How does an antibody grip a surface where charged and greasy side chains sit side by side? On our target, a bacterial DUF1653 domain-containing protein, the site mixes glutamates, leucines and exposed backbone. Burying a leucine is usually favorable, but covering the glutamate next door strips away its water, and something has to compensate.

The target sequence is: MNEEARVTLTLSKKAQMLRPGIYEHYKGKRYKVIGVVRHSETLEELVHYQALYGEYGFWVRPLIMFIENITIDGTSVPRFKYLREK

We start from this antibody Fv: VH: QVQLVQSGGGVVQPRRSLRLSCAASGFTFSSYYMHWVRQAPGKGLEWVAVITAVFGYAYYADSVKGRFTVSRDNSKNTLYLQMNSLRAEDTSVYYCARLLVVRRRGGLPAFGLDTWGQGTLVTVSS VL: QPVLTQPPSASGSPGQRVTISCSGSSSNINILGINWYQQLPGTAPKLLIYSNNKRASGVPDRFSGSKSGTSASLAISGLQSEDEAVYYCAAAWAGSVVISVFGGGTKLTVL

Predicted structure:
Amino acid sequence: MNEEARVTLTLSKKAQMLRPGIYEHYKGKRYKVIGVVRHSETLEELVHYQALYGEYGFWVRPLIMFIENITIDGTSVPRFKYLREK
Amino acid sequence: QVQLVQSGGGVVQPRRSLRLSCAASGFTFSSYYMHWVRQAPGKGLEWVAVITAVFGYAYYADSVKGRFTVSRDNSKNTLYLQMNSLRAEDTSVYYCARLLVVRRRGGLPAFGLDTWGQGTLVTVSS
Amino acid sequence: QPVLTQPPSASGSPGQRVTISCSGSSSNINILGINWYQQLPGTAPKLLIYSNNKRASGVPDRFSGSKSGTSASLAISGLQSEDEAVYYCAAAWAGSVVISVFGGGTKLTVL
């Protein structure tokens, strides 16, 4: 076993701060955030979530896009707003 | 032959804008993450930004976030850096570079900037 | 964010062996490996070494890399006048995306 095998890659601080639970997109649709994963080849952090409408499909999206604020009518709001754990 | 050819530099006043281009050839441009790295005169290398391949999302160093925008046009094999609200400290040679991802046995991938453009000087002065 | 420290200068005579060091501020900077870049005067950087000790295509075998703990070294044997350049170590570092974190560079003079 080499020394590199004993060092593990952890998620970024921003990823660790993302709470699993129910979120509301600024357009009103709701999603269940399961957690953050990394793309196996590029290591990009991706939010793993489930739509709570339609087919209830499972999706991923870059963490930076998920947590960013957007501007609506001059007001900065979260793209996805945390609502609750369950 | 893998090649990156840059253009678009120059001398501009503070708070103005400038757009840099980086034309790619000899590889499947749309499959690679592309980076911008800058070097102030007489100084070291500083990572500036990256744009992903499939979805084209960009990530930025804190020093340029909100002022610089990276984009790519895969139909023209060209990478762009839009620089707005330029400051004197943005004066640098700007390089575009291709990210090589190498699979490693029993571990995480390895990464390197394996191809660089020739560099484009941007001078911001009053 | 991690820091890589290099000596600002190094020197050697033709035919000799020179070693350039690179020290990391924490153990997690080395997870994805250390790269070395050569920048000849007036030119773009060129990838020499990736993943600690792998030579990039076309790089002579007199360039070699190694790593121990949070430290890395570039060795140049059979030093030649064309090796006079600035050498940067860099770590691939994984935040939300993989970026390069560069050392300050070492200016190598061939005497």

Numbering runs sequentially along each chain, without an antibody numbering scheme. Every structure and outcome here is a computed view of the interface, and none is a laboratory measurement.

At the outset, heavy-chain Y33 and Y59 hydrogen-bond to target E44, the heavy-chain CDR-H3 loop covers target L9 and E41 through L43, and the light-chain CDR-L3 loop meets target R38 and E45. A script picks the mutations, and we compare each variant with the working design, the best one so far.

## Heavy-chain 57, light-chain 97

We begin with heavy-chain Y57->F and light-chain V97->L. The tyrosine, in CDR-H2, rests on target M65, while the valine, in CDR-L3, only grazes target E44.

This variant is predicted to bind far more weakly, so we keep the starting design. No reliable pose emerges, leaving no new contacts to read. The missing hydroxyl or crowding by the larger leucine could be responsible.

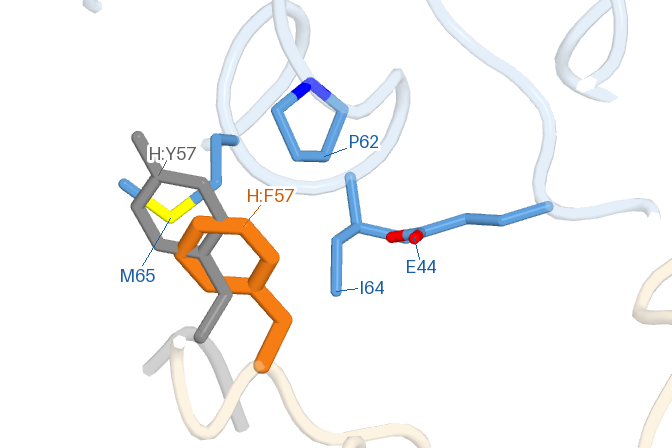
Heavy-chain Y57->F near target E44, P62, I64 and M65, with the old side chain gray, the new one orange and target residues blue. The close-ups each come from a single predicted structure, whose polar contacts are dashed; a bond that most other predictions lack is treated as absent in the text.

## Heavy-chain 54

Heavy-chain V54->F enlarges a CDR-H2 residue that has no stable contact with the target.

Predicted affinity is higher, and this becomes the working design. The phenylalanine makes no stable contact either, although light-chain N30 gains a hydrogen bond to the backbone of target T10. The effect may be indirect; the local contacts don't explain it.

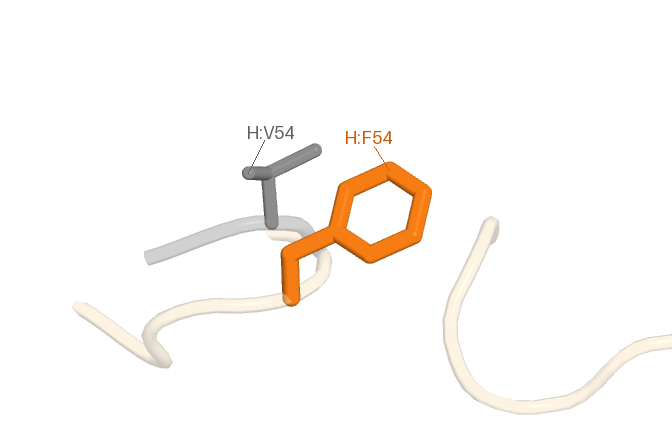
Heavy-chain V54->F, with no target residue near enough to draw.

## Heavy-chain 111, light-chain 97

Now we pair heavy-chain F111->R with light-chain V97->I. The CDR-H3 phenylalanine lies against target T42 and L43, and the valine brushes target E44.

The pair underperforms badly in silico and is dropped. Again the pose is uncertain. Putting a charge against a leucine is plausibly costly, but both variants that enlarge light-chain V97 have lost a dependable pose, so either mutation could be at fault.

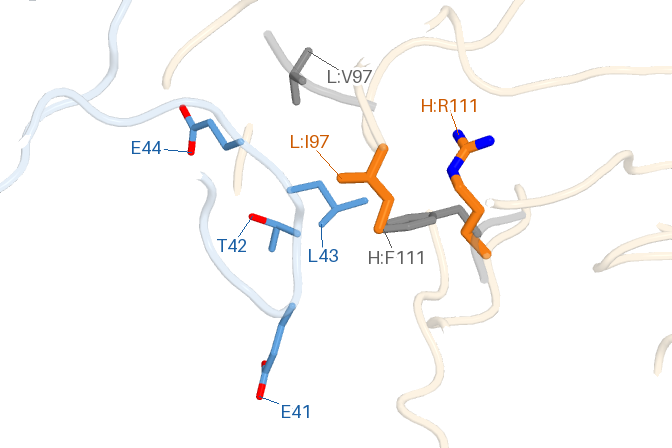
Heavy-chain F111->R and light-chain V97->I, superimposed on the earlier design's pose beside target E41, T42, L43 and E44.

## Heavy-chain 104, light-chain 94

Heavy-chain R104->K changes a CDR-H3 residue with no lasting target contact. With it comes light-chain A94->P, where the CDR-L3 alanine lightly touches target L9 and R38.

Together they are expected to reduce affinity, and we leave them behind. The lysine finds no partner. The proline packs against target L9 and bonds through its backbone to R38, and light-chain I31 meets target V7 and L9. However, light-chain N30 loses its bond to target T10, which may outweigh the added packing.

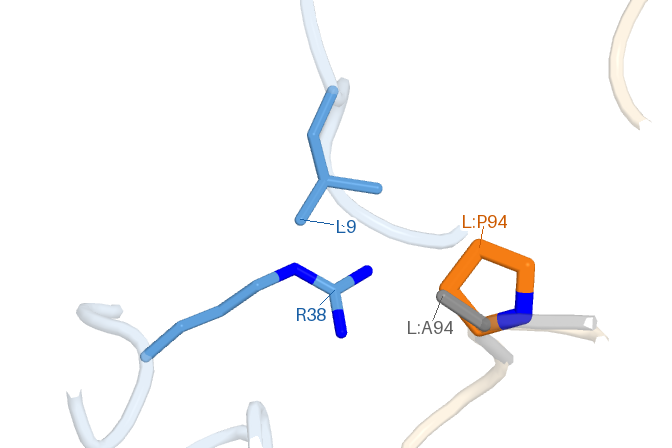
Light-chain A94->P with target L9 and R38.

## Heavy-chain 107, light-chain 98

Consider heavy-chain G107->V with light-chain V98->Y. The CDR-H3 glycine holds no steady contact, whereas the CDR-L3 valine sits against target L43.

Predicted affinity is much lower, and the working design stands. With no trustworthy pose, we can only speculate: tyrosine may be too large for that spot, or CDR-H3 may need glycine's backbone freedom.

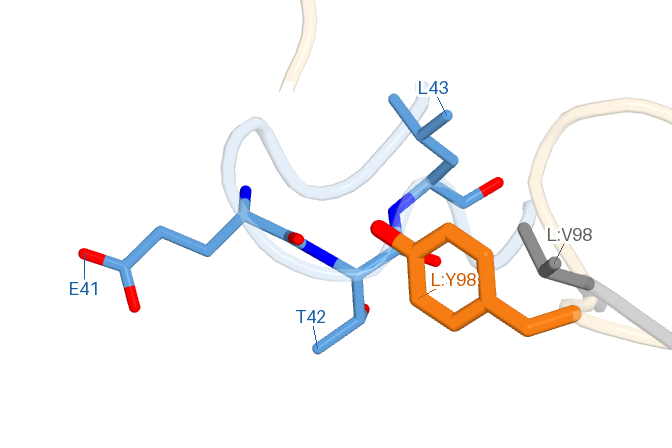
Light-chain V98->Y, placed on the earlier design's pose near target E41, T42 and L43.

## Heavy-chain 57 and 108

Here we have heavy-chain Y57->S and L108->P. In the working design, the tyrosine covers target P62 and M65, and the CDR-H3 leucine touches target L9.

This variant is predicted to bind far more tightly, and both mutations carry forward. The serine keeps the tyrosine's contacts and adds a hydrogen bond to target E44. The proline reaches target V7, L9 and L43, while heavy-chain F55 settles onto target L46 and P62.

A small hydroxyl-bearing residue probably satisfies the glutamate while leaving room for a closer fit, and proline may stiffen its loop against the nonpolar patch. We cannot divide the credit between them.

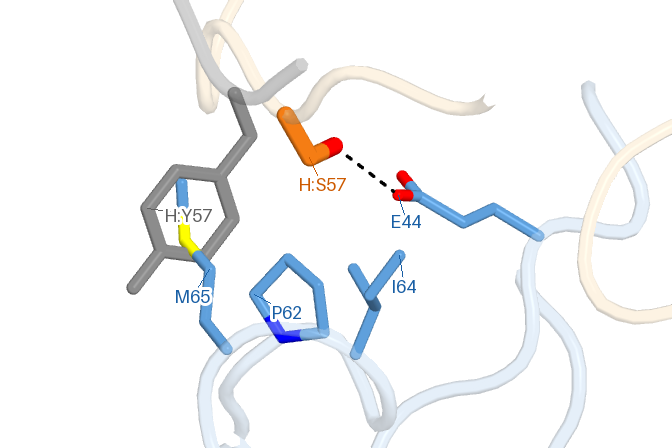
Heavy-chain Y57->S among target E44, P62, I64 and M65.

## Heavy-chain 52 and 101

Heavy-chain T52->S, in CDR-H2, arrives with heavy-chain V101->K, in CDR-H3. The threonine is just within reach of target E44, as the valine is of target E41.

The combination outperforms the working design in silico and replaces it. The serine remains marginal, but the lysine lies along target E41 and forms a salt bridge with it. Light-chain K54 also gains a salt bridge, to target E4. Charge pairing is the likely explanation, though the serine may contribute.

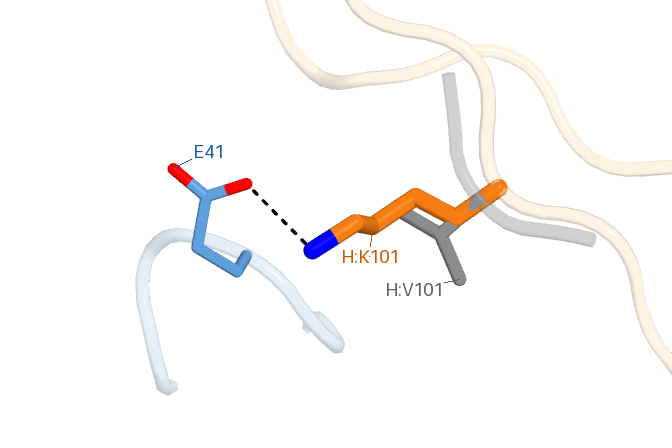
Heavy-chain V101->K beside target E41.

## Light-chain 30

Light-chain N30->T comes alone. This CDR-L1 asparagine pairs backbone to backbone with target T8, leans on L9 and hydrogen-bonds to the backbone of T10.

The variant is predicted to bind worse, so asparagine stays. Threonine holds none of those contacts. Heavy-chain P108 also leaves target L9, and the bridge from light-chain K54 to target E4 disappears. Asparagine seems to anchor this end of the target in a way that a shorter, branched side chain cannot.

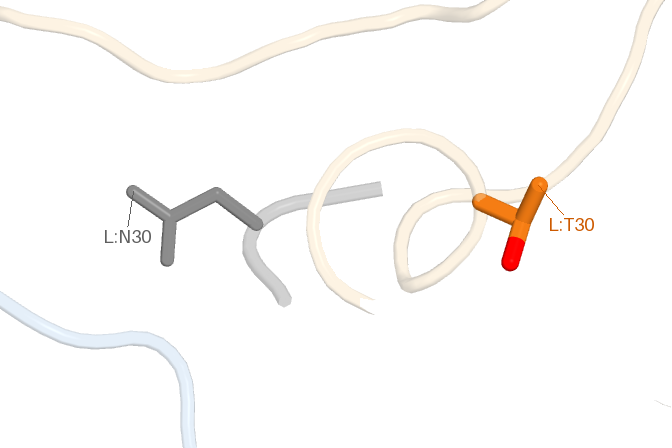
Light-chain N30->T, with the old binder superimposed on the new pose and no target residue close enough to show.

## Heavy-chain 56, light-chain 95

Take two glycines, with heavy-chain G56->S and light-chain G95->Y. The first, in CDR-H2, has no regular target partner; the second, in CDR-L3, bonds through its backbone to target R38.

Predicted affinity is lower, and neither is kept. The serine gains no contact, while the tyrosine preserves the bond and adds packing on target S12. These contacts don't account for the decline, though replacing either glycine could strain a loop.

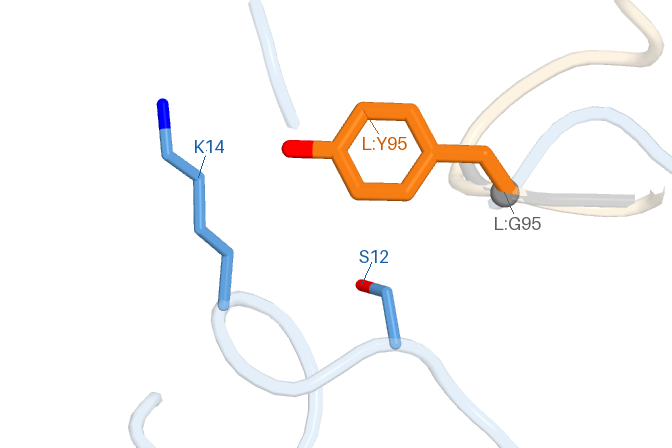
Light-chain G95->Y near target S12 and K14.

## Heavy-chain 111, light-chain 96

Heavy-chain F111->L alters the residue covering target T42 and L43. Alongside it, light-chain S96->V replaces a CDR-L3 serine that hydrogen-bonds to target S12 and E45 and also pairs with the E45 backbone.

We pass over this variant, which is predicted to bind more weakly. The leucine scarcely reaches target L43. The valine keeps the backbone pairing and touches target K14, but loses the serine's other bonds. Light-chain V97 gains packing on target E44, and the bridge to target E4 goes. Thinner coverage of target T42 and L43 is one plausible cause.

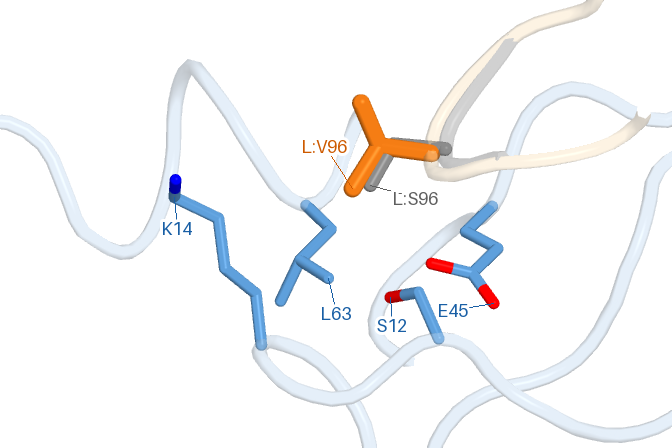
Light-chain S96->V with target S12, K14, E45 and L63.

## Heavy-chain 105 and 111

Within CDR-H3, we combine heavy-chain R105->L and F111->D. The arginine skims target E4, and the phenylalanine rests on target T42 and L43.

These mutations are expected to reduce affinity sharply and are discarded. Neither new residue holds onto the target. Heavy-chain K101 also lets go of target E41, and heavy-chain P108 of target L9. Losing an aromatic ring while making the loop more negative probably suits this acidic, partly greasy surface poorly.

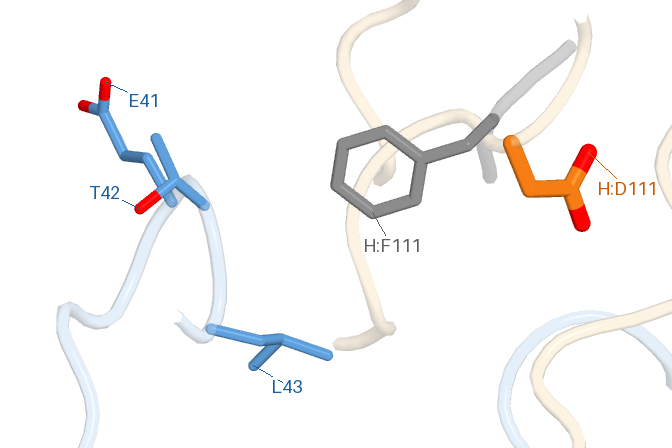
Heavy-chain F111->D near target E41, T42 and L43.

## Heavy-chain 101, light-chain 94

Heavy-chain K101->N changes the lysine bridging to target E41, and light-chain A94->E changes an alanine whose backbone bonds to target R38.

In silico, the variant underperforms by a wide margin, so the working design holds. The asparagine bonds to the backbone of target E41, but the salt bridge is gone. The glutamate keeps the backbone bond and packs on target L9 and R38 without forming a salt bridge. Light-chain N30 loses its bonds to target T8 and T10, and the bridge to target E4 breaks. Poorer charge matching and a loosened anchor may both count.

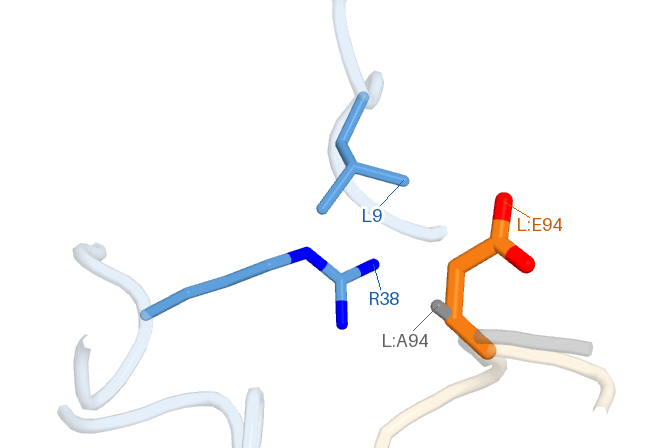
Light-chain A94->E with target L9 and R38.

## Light-chain 30 and 94

Next come light-chain N30->D and A94->G. The asparagine engages target T8, L9 and T10, and the alanine's backbone engages target R38.

The pair is predicted to bind much worse and is set aside. Yet the backbone bonds survive, the aspartate adds a hydrogen bond to target T10, and light-chain L32 picks up target L9 as position 30 releases it. The contacts hardly explain so large a drop. Desolvating a new charge, or loosening CDR-L3 with glycine, might.

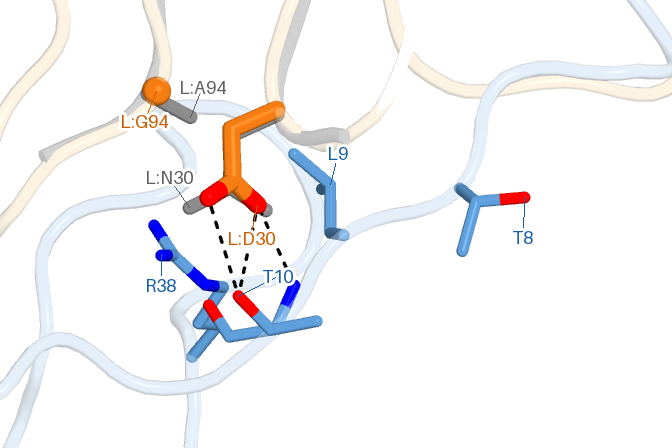
Light-chain N30->D and A94->G beside target T8, L9, T10 and R38.

## Light-chain 29 and 96

Light-chain I29->D replaces a CDR-L1 isoleucine lying on target T10. Light-chain S96->P replaces the serine bonded to target S12 and E45.

Predicted affinity is essentially unchanged, and we keep the working design. The aspartate only brushes target T8, and the bridge to target E4 is lost. The proline packs on target S12 and retains the backbone pairing with E45. So the serine's hydroxyl looks dispensable, unless gains and losses are cancelling.

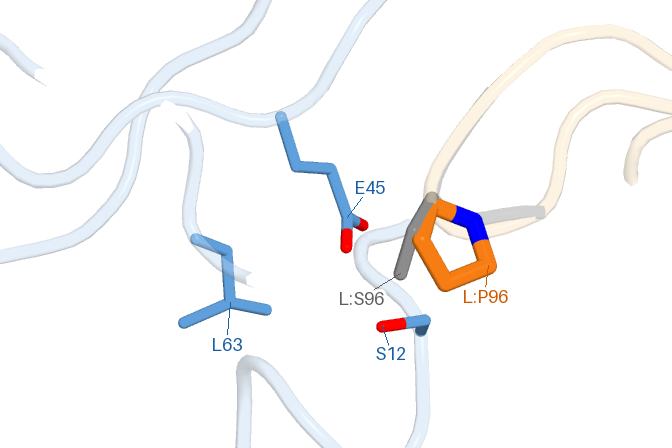
Light-chain S96->P with target S12, E45 and L63.

## Heavy-chain 111, light-chain 95

Heavy-chain F111->Y adds a hydroxyl to the ring on target T42 and L43. It accompanies light-chain G95->Y, at the glycine whose backbone bonds to target R38.

This variant is predicted to bind far more weakly and is not retained. Heavy-chain Y111 keeps target L43 and bonds to the backbone of E41, but gives up T42. Light-chain Y95 again touches target S12 and keeps its bond to R38. The drop exceeds that of the earlier G95->Y variant, hinting that the hydroxyl displaces the heavy-chain ring, though neither mutation is tested alone.

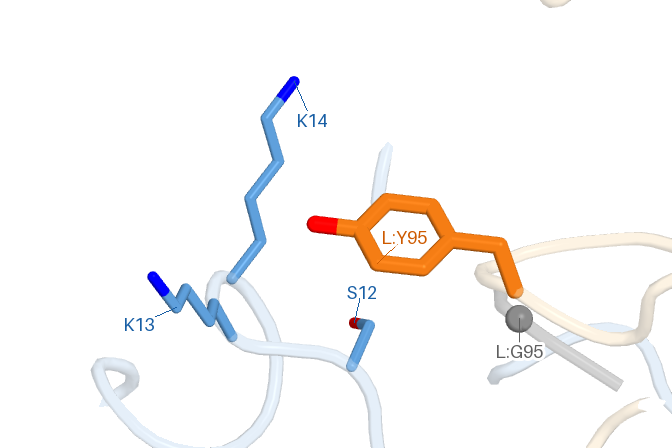
Light-chain G95->Y near target S12, K13 and K14.

## What the target asks for

The best design carries heavy-chain T52->S, V54->F, Y57->S, V101->K and L108->P, with the light chain unchanged. It has a confidently modelled interface and is predicted to bind far more tightly than the start.

Its sequence is: VH: QVQLVQSGGGVVQPRRSLRLSCAASGFTFSSYYMHWVRQAPGKGLEWVAVISAFFGSAYYADSVKGRFTVSRDNSKNTLYLQMNSLRAEDTSVYYCARLLKVRRRGGPPAFGLDTWGQGTLVTVSS VL: QPVLTQPPSASGSPGQRVTISCSGSSSNINILGINWYQQLPGTAPKLLIYSNNKRASGVPDRFSGSKSGTSASLAISGLQSEDEAVYYCAAAWAGSVVISVFGGGTKLTVL

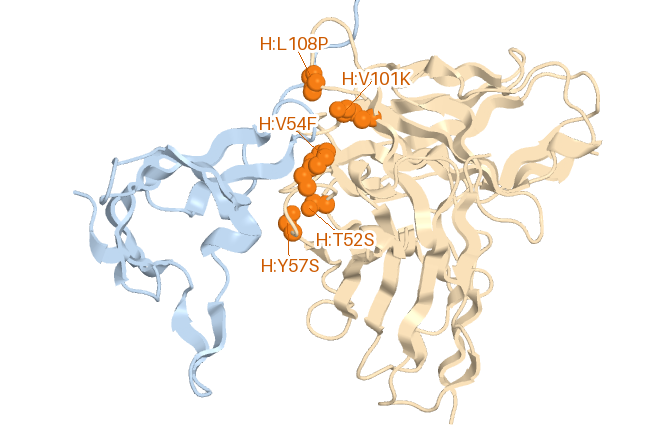
The whole final complex, with the target pale blue, the binder pale orange and side chains that differ from the start as orange spheres.

The predictions favor a polar partner for each central glutamate: hydroxyls from heavy-chain Y33, S57 and Y59 for target E44, and lysine at heavy-chain 101 for target E41. Around them, they favor close nonpolar packing, with heavy-chain F111 on target T42 and L43, heavy-chain P108 on target V7, L9 and L43, and heavy-chain F55 on target L46 and P62. Phenylalanine is also preferred at heavy-chain 54, for reasons that remain unclear.

On the light chain, they favor asparagine at 30 to hold target T8 through T10, and the small A94 and G95, whose backbones meet target R38. Light-chain 96 seems more tolerant, and every version of it keeps the backbone pairing with target E45.

They argue against replacing heavy-chain F111, enlarging light-chain V97 or V98, and putting acids at light-chain 30 or 94, although these cautions all rest on paired mutations. And an extra contact is no guarantee: several variants gain one while their predicted affinity falls.